Engineer: This site mixes exposed methionines and leucines with acidic and basic side chains, so a binder has to cover a greasy helical surface while accommodating the charges around it. The target is the bacterial UPF0178 protein D1F64_03540, and the starting design is an 86-residue minibinder.

Target: MTEIFVDADACPVKDEVVRVGERHGLVMHFVSNQWMRLDDSPLVKRVIVPDGPDMADDWIVEHIAGADVAITTDIPLAARCMEKAARVLGPTGKPFTEDSIGMALAMRELHQQLRDSGEMMGGNRGFTRQDRSRFLSALENMVQAAKRG

Starting design: SDRRARKILRLLRRALRNMEKMLENGEFNEEAFEELIESIEIIMRMNPELRRFLKKILREFIRRYADDDDDDVKELIRVFKRIIKN

This is the structural model for those sequences.
């Protein structure tokens, strides 16, 4: 039975996950070190982990299996979930694949070299309405694929 | 240093190869594209030798994908051509 695991720290698509998970009757685990305001659905489970590096990640990897779907931006978590044969989706609606992980890792190391050289500073991209719409479609497709095995 | 420059170019080639695979699989990621472009622009400003090798890398990409009909590939080529001209 497919379940959804959400790395809930700074997740902009919690409502969207609930919407899809409820439509399919799936248990959803929202994992964080902080309390979260979430829908009062019996399918929605708050998982509060202790403070510390990787506590939420470790919990998700420990409980996730091959029929499940994970929602995260964290590259190491995505890779660990994929080692368990789970499917992983980012909040912008982009599935993690070996190629997209390879891209993300290469870019992270490249940025480190540019920062070490003094040439680069940090920056943030905003989360858009198109990202939200793309996420809904992608999660629906991924849940259907996961249920087929 | 020469070692850092070689590492930067190696990492860029790896990023481009992964972007190519994503494009071939229909997995275009606008965020990754924007990050790549920003990094390329930084490298273009670092020194003349890095700029020269970077331009060669971008020209190779453009030649390889010149006839691709995918709108995302065409946009990437357009941006790379603009960068080479500057």
């Amino acid at each position: 039975m497919t379940e959804i695991f959400v790395d809930a720290d700074a997740c902009p698509v919690k409502d969207e996950v609930v919407r899809v998970g409820e439509r399919h009757g799936l248990v959803m685990h929202f994992v964080s070190n902080q309390w979260m305001r979430l829908d009062d659905s019996p399918l929605v489970k708050r998982v509060i982990v202790p403070d510390g590096p990787d506590m939420a990640d470790d919990w998700i990897v420990e409980h996730i299996a091959g029929a499940d779907v994970a929602i995260t931006t964290d590259i190491p978590l995505a890779a660990r979930c994929m080692e368990k044969a789970a499917r992983v989706l980012g909040p912008t609606g982009k599935p993690f694949t070996e190629d997209s992980i390879g891209m993300a890792l290469a870019m992270r190391e490249l940025h480190q070299q540019l920062r070490d050289s003094g040439e680069m500073m940090g920056g943030n991209r905003g989360f858009t309405r198109q990202d939200r719409s793309r996420f809904l479609s992608a999660l629906e497709n991924m849940v259907q694929a996961a249920k087929r095995g | 240093s020469d070692r850092r420059a070689r590492k930067i170019l190696r990492l860029l080639r790896r990023a481009l190869r992964n972007m190519e695979k994503m494009l071939e699989n229909g997995e275009f990621n606008e965020e990754a594209f924007e990050e790549l472009i920003e990094s390329i622009e930084i490298i273009m400003r670092m020194n003349p030798e890095l700029r020269r090798f970077l331009k060669k890398i971008l020209r190779e990409f453009i030649r390889r994908y010149a006839d691709d009909d995918d709108d995302d590939v065409k946009e990437l080529i357009r941006v790379f051509k603009r960068i080479i001209k500057n």

Analyst: All structures here are computed, and every binding outcome is a prediction drawn from them, with nothing measured. The binder starts with helix 1 running along the target from Q113 to D99, and helix 2 reaching M103, H111 and R125.

Engineer: In the first trial, is E35->D + E38->R a stronger binder than the starting design?

Analyst: Yes, it is predicted to be stronger, and it becomes the working design. Both helix 2 glutamates lose their salt bridges to target R125. D35 stays against target H111, while R38 finds no lasting partner. These contacts don't explain the gain.

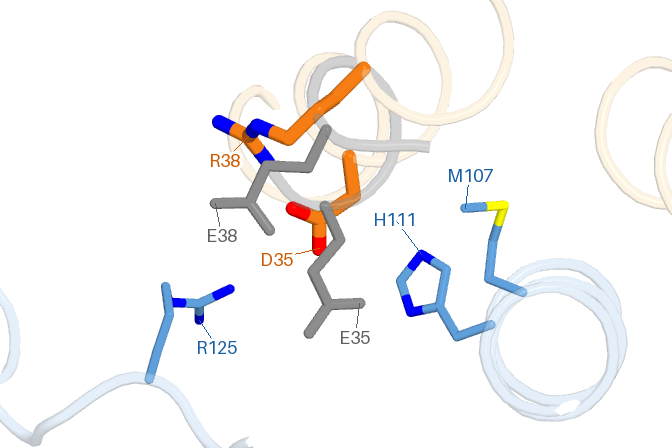
E35->D + E38->R near target M107, H111 and R125, with old side chains gray, new ones orange and target residues blue. Each close-up shows one of several predicted models, with close polar atoms joined by dashes; a bond that most other predictions lack is treated as absent in the text.

Engineer: Does K21->R + N29->D compromise binding?

Analyst: No, it is a predicted improvement, and both mutations carry forward. On helix 1, R21 turns a simple contact with target D99 into a salt bridge. In the loop, D29 bridges to target K94, which asparagine only grazes, and binder E31 joins in. Charge pairing plausibly helps, though neither mutation is tested alone.

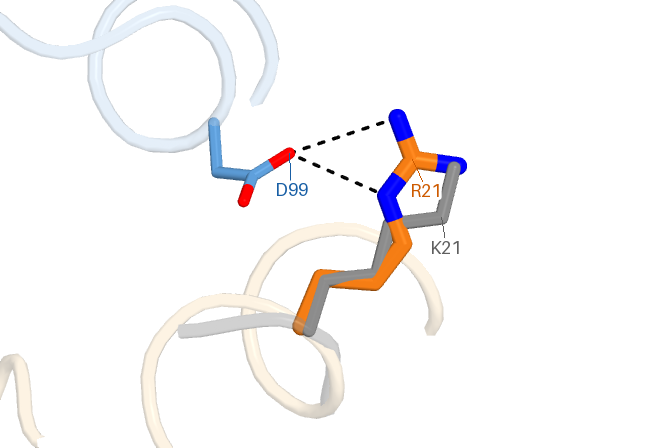
K21->R beside target D99.

Engineer: Is L12->V + A32->K likely to gain or lose affinity?

Analyst: Likely neither; predicted affinity holds, so the working design stays. V12 in helix 1 meets target L110 more fully than leucine does. K32 in helix 2 keeps alanine's contact with target M103 and adds A104, to no net benefit.

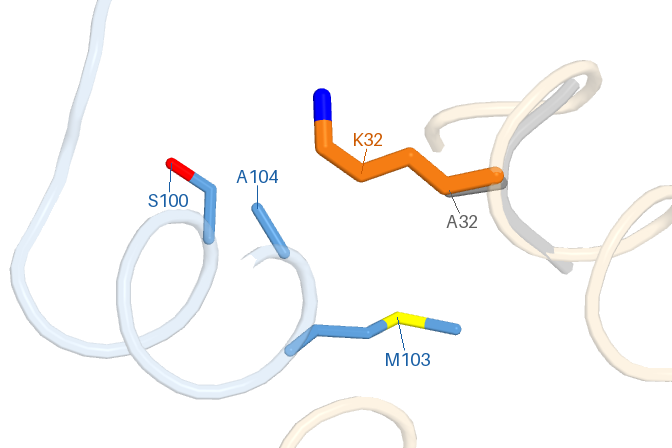
A32->K with target S100, M103 and A104.

Engineer: Is binding gained or reduced with L12->I + R14->Y?

Analyst: Neither; it is about unchanged in the model. I12 reaches target L110. Y14 lies over target G102 and A106 but gives up arginine's salt bridge to E109. Binder K7 picks up that acid, which may compensate.

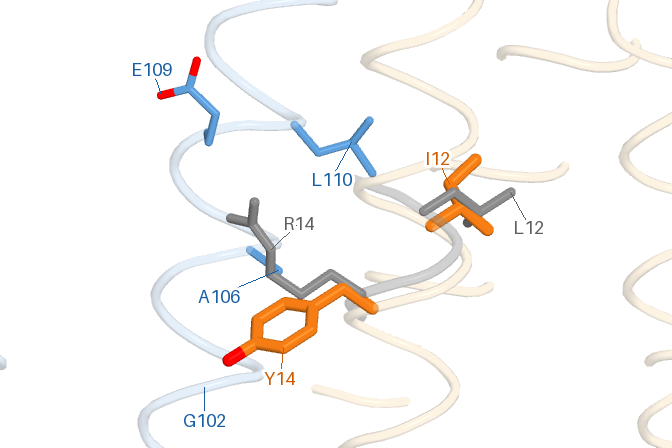
R14->Y + L12->I with target G102, A106, E109 and L110.

Engineer: Should K7->R + R14->M count as a gain-of-binding variant?

Analyst: No, predicted binding is neutral. M14 loses the bridge to target E109 and only brushes A106, while R7, also on helix 1, takes over the bridge and stays against Q113.

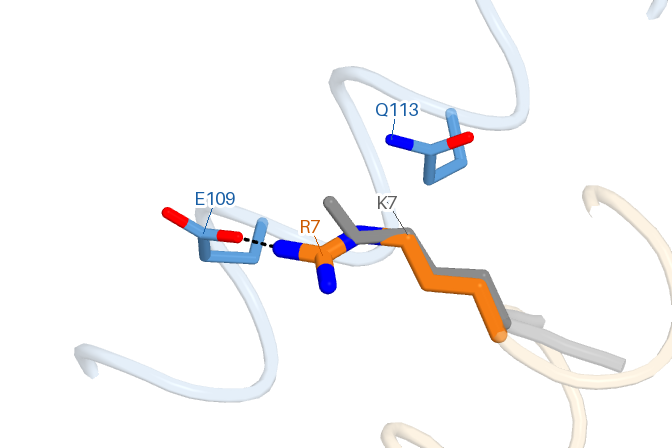
K7->R with target E109 and Q113.

Engineer: Does E31->D + R38->E + S39->K bind more strongly than the working design?

Analyst: No, it is predicted to be equivalent. D31 keeps salt bridges to target K94 and R125 but loses R134, and position 38 has no steady partner with either charge. K39 trades serine's hydrogen bond to target H111 for broad contact with M107, L110, H111, L114 and M120, presumably through its long aliphatic stem.

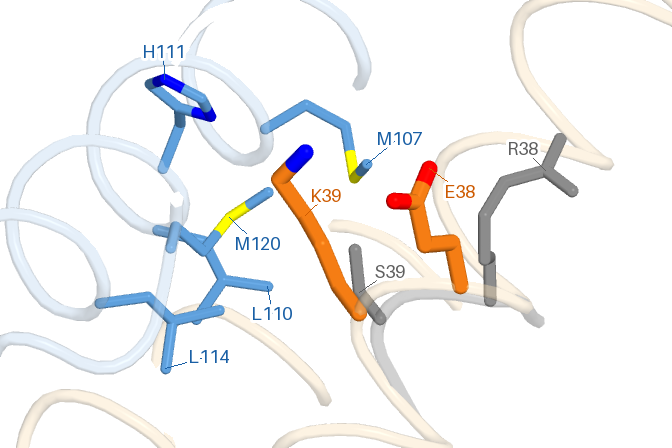
S39->K + R38->E with target M107, L110, H111, L114 and M120.

Engineer: Is binding compromised by M19->E + E31->K + D35->Y?

Analyst: Yes, severely in the prediction, and the binder can't be placed reliably. The old contacts suggest why: M19 covers target M103, E31 pairs with K94, R125 and R134, and D35 hydrogen-bonds to H111. An acid against methionine, a lysine among bases or a bulky ring could each be responsible.

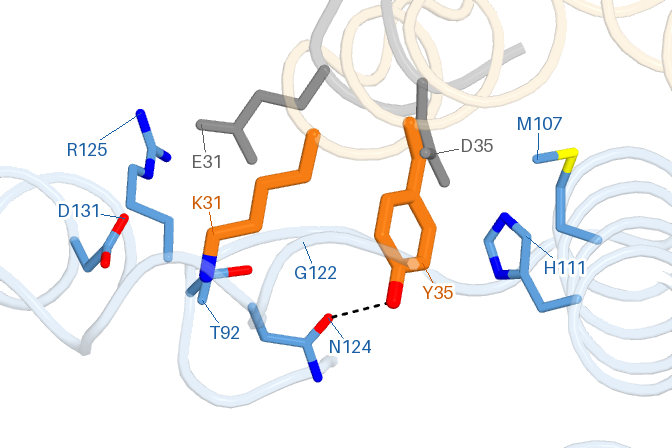
E31->K + D35->Y with target T92, M107, H111, G122, N124, R125 and D131.

Engineer: Would K7->R + F28->P gain or lose affinity?

Analyst: Predicted affinity probably holds. R7 rests on target Q113 as lysine does, this time without bridging to E109. Loop position 28 has no steady target contact as either residue.

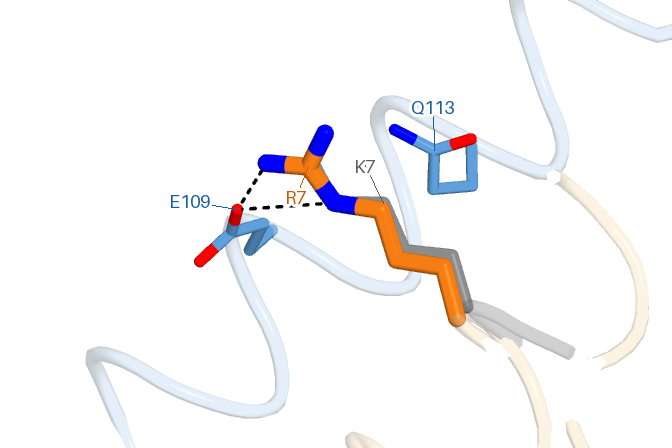
K7->R near target E109 and Q113.

Engineer: Does K7->A + D35->E raise or reduce binding?

Analyst: Neither, according to the model. A7 nearly loses touch with target Q113, while the longer E35 keeps the hydrogen bond to H111 and reaches M107. The lysine seems dispensable here.

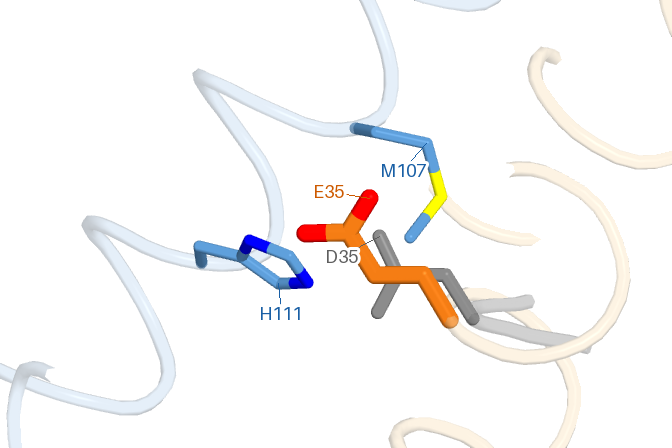
D35->E with target M107 and H111.

Engineer: Is L12->F + F33->Y a gain-of-binding variant?

Analyst: No, it is predicted to lose binding. F12 reaches target L110, but Y33 in helix 2 loses phenylalanine's contact with M103, and binder L36 parts from M107. Added bulk or the new hydroxyl may disturb how the helices sit.

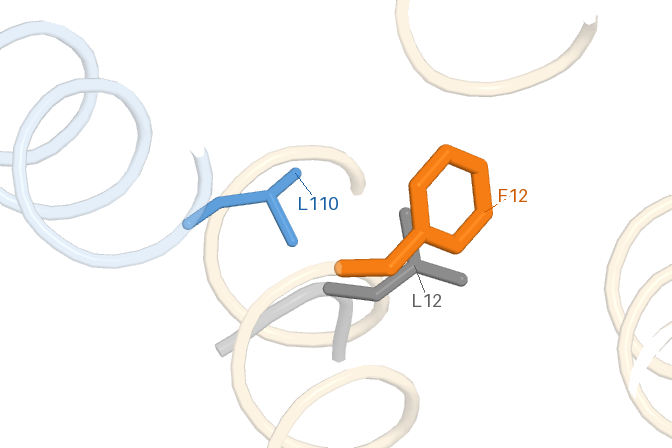
L12->F beside target L110.

Engineer: Is R4->N + M19->W + R21->H stronger than the working design?

Analyst: No, it is predicted to be weaker. N4 swaps arginine's packing against target D116 and S117 for hydrogen bonds to Q113 and S117. H21 loses the D99 salt bridge. W19 still meets target M103, but binder F33 and L36 no longer do. The lost bridge and crowding by tryptophan are both plausible causes.

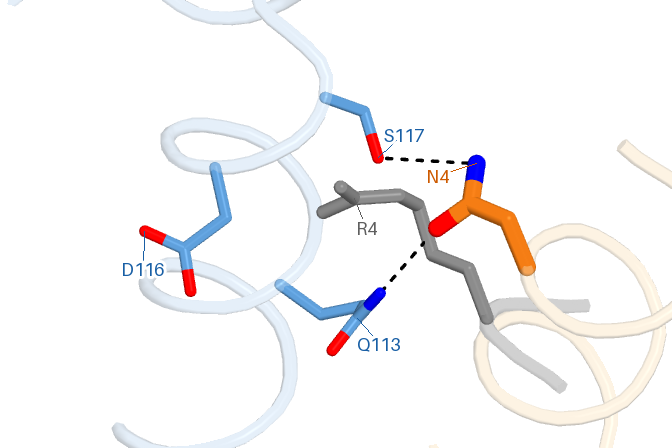
R4->N with target Q113, D116 and S117.

Engineer: Does A15->L + M22->F + D35->L compromise binding?

Analyst: Yes, in the model it does. On helix 1, L15 contacts target L110 where alanine contacts M107, and F22 keeps methionine's partners D99, S100 and M103. L35 gains nonpolar contact but cannot hydrogen-bond to H111, and binder E27 loses its bond to T97. Extra hydrophobic bulk apparently doesn't repay those losses.

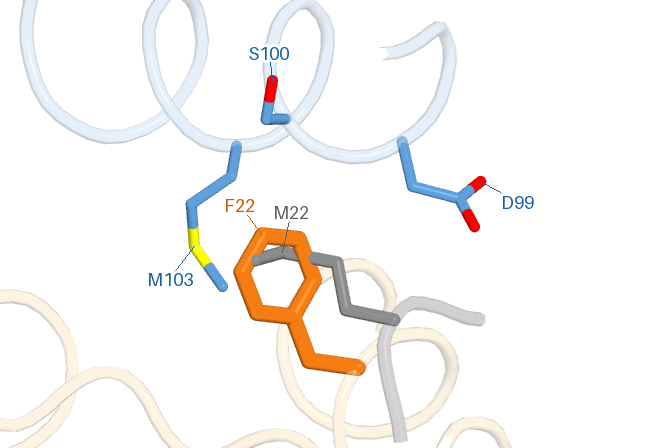
M22->F with target D99, S100 and M103.

Engineer: Is affinity likely to rise or fall with R14->K + N18->S + L36->F?

Analyst: Likely neither, by prediction. K14 loses the bridge to target E109. S18 in helix 1 leaves G102 but hydrogen-bonds to the M103 backbone, and F36 in helix 2 covers M103 and M107 as leucine does.

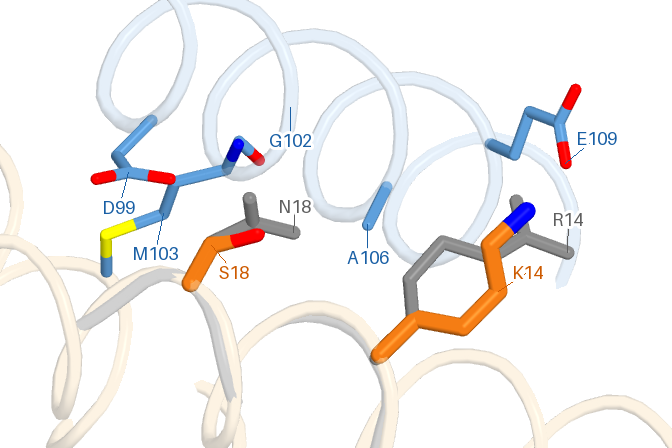
N18->S + R14->K with target D99, G102, M103, A106 and E109.

Engineer: Is binding gained or reduced with E27->Q + S39->D + I42->M?

Analyst: Predicted binding is sharply reduced. Q27 keeps the loop's bond to target T97 and removes a like charge near D99, while M42 extends from L114 to E119 and M120. D39 still bonds to H111 but sets a carboxylate against L110 and L114. Stripping water from that charge could be costly, though the mutation isn't isolated.

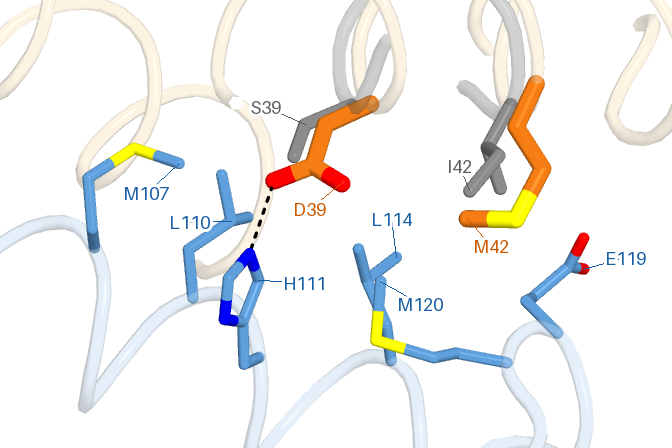
S39->D + I42->M with target M107, L110, H111, L114, E119 and M120.

Engineer: Should L11->M + E31->D be considered a gain in binding?

Analyst: No, the prediction is neutral. M11 in helix 1 lies against target E109 and L110 just like leucine. D31 retains bridges to K94 and R125, moving away from both the attractive R134 and the repulsive D131.

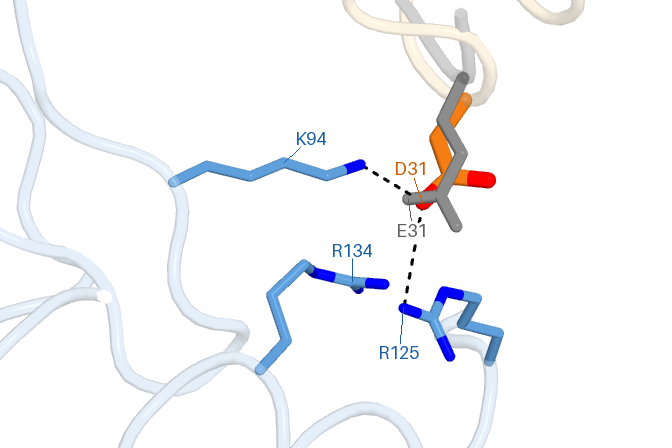
E31->D with target K94, R125 and R134.

Engineer: Is R14->I + N18->D + M19->L a stronger binder?

Analyst: No, it is computed to be weaker. I14 keeps target A106 but loses the E109 bridge, and L19 stays on M103 while binder F33 leaves it. D18 bonds to the M103 backbone yet brings negative charge close to D99. Since other variants tolerate losing R14, that repulsion is a reasonable suspect.

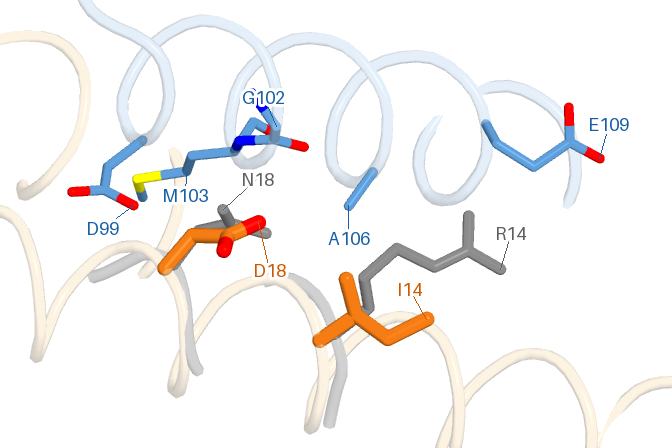
N18->D + R14->I with target D99, G102, M103, A106 and E109.

Engineer: Does N18->S + N25->K + E31->D compromise binding?

Analyst: No, it is a predicted improvement and becomes the working design. S18 keeps target M103 but leaves G102, and D31 holds all of glutamate's salt bridges. K25, at the end of helix 1, replaces a hydrogen bond to target D99 with a salt bridge. The other two mutations appear in neutral trials, which hints at K25 without proving it.

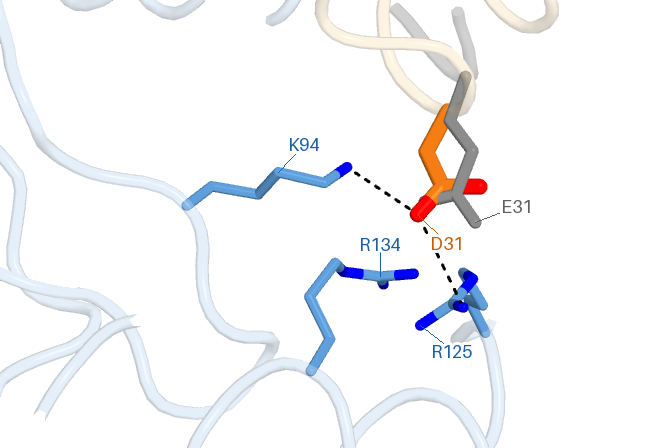
E31->D among target K94, R125 and R134.

Engineer: Is L11->R + R21->Q likely to gain or lose affinity?

Analyst: It is predicted to lose affinity. R11 keeps leucine's contacts and adds a bridge to target E109, but Q21 forfeits the one to D99. Binder R4 also loses its hydrogen bonds to Q113, and I8 leaves L110. Both variants that remove R21 fare worse, suggesting it matters, though each carries other mutations.

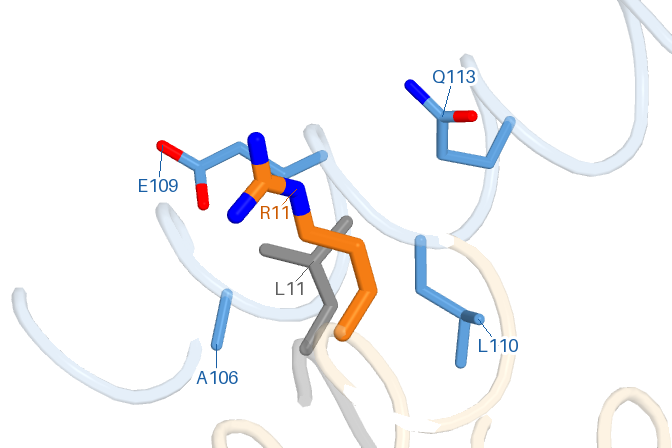
L11->R with target A106, E109, L110 and Q113.

Engineer: Which design comes out best overall?

Analyst: The one carrying N18->S + K21->R + N25->K + N29->D + E31->D + E35->D + E38->R. It is predicted to bind far better than the start, with a confidently modelled interface.

Final design: SDRRARKILRLLRRALRSMERMLEKGEFDEDAFEDLIRSIEIIMRMNPELRRFLKKILREFIRRYADDDDDDVKELIRVFKRIIKN

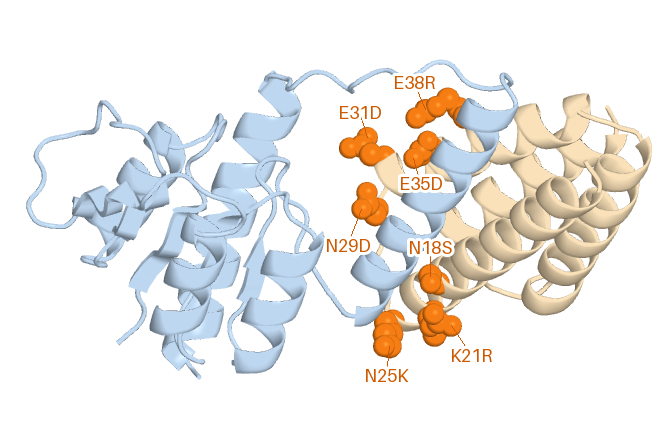
The final complex, with the target pale blue, the binder pale orange and side chains that differ from the start as orange spheres.

Engineer: What does this target want from a binder?

Analyst: The predictions favor a nonpolar center with matched charges around it. Binder A15, M19, M22, F33 and L36 cover target M103 and M107, while I8, L11, I42, I43 and M46 cover L110 and L114. Binder R21 and K25 supply positive charge for target D99, and acids at 29 and 31 face K94, with 31 also reaching R125 and R134. Binder D35 and S39 hydrogen-bond to H111, R4 to Q113 and E27 to T97. Positions 7, 14 and 38 look tolerant.

The warnings all come from combined mutations. The predictions disfavor acids at binder positions 18, 19 or 39, a base at 31, losing R21, and added bulk at 15, 19, 22 or 33. More contact alone doesn't reliably improve predicted binding.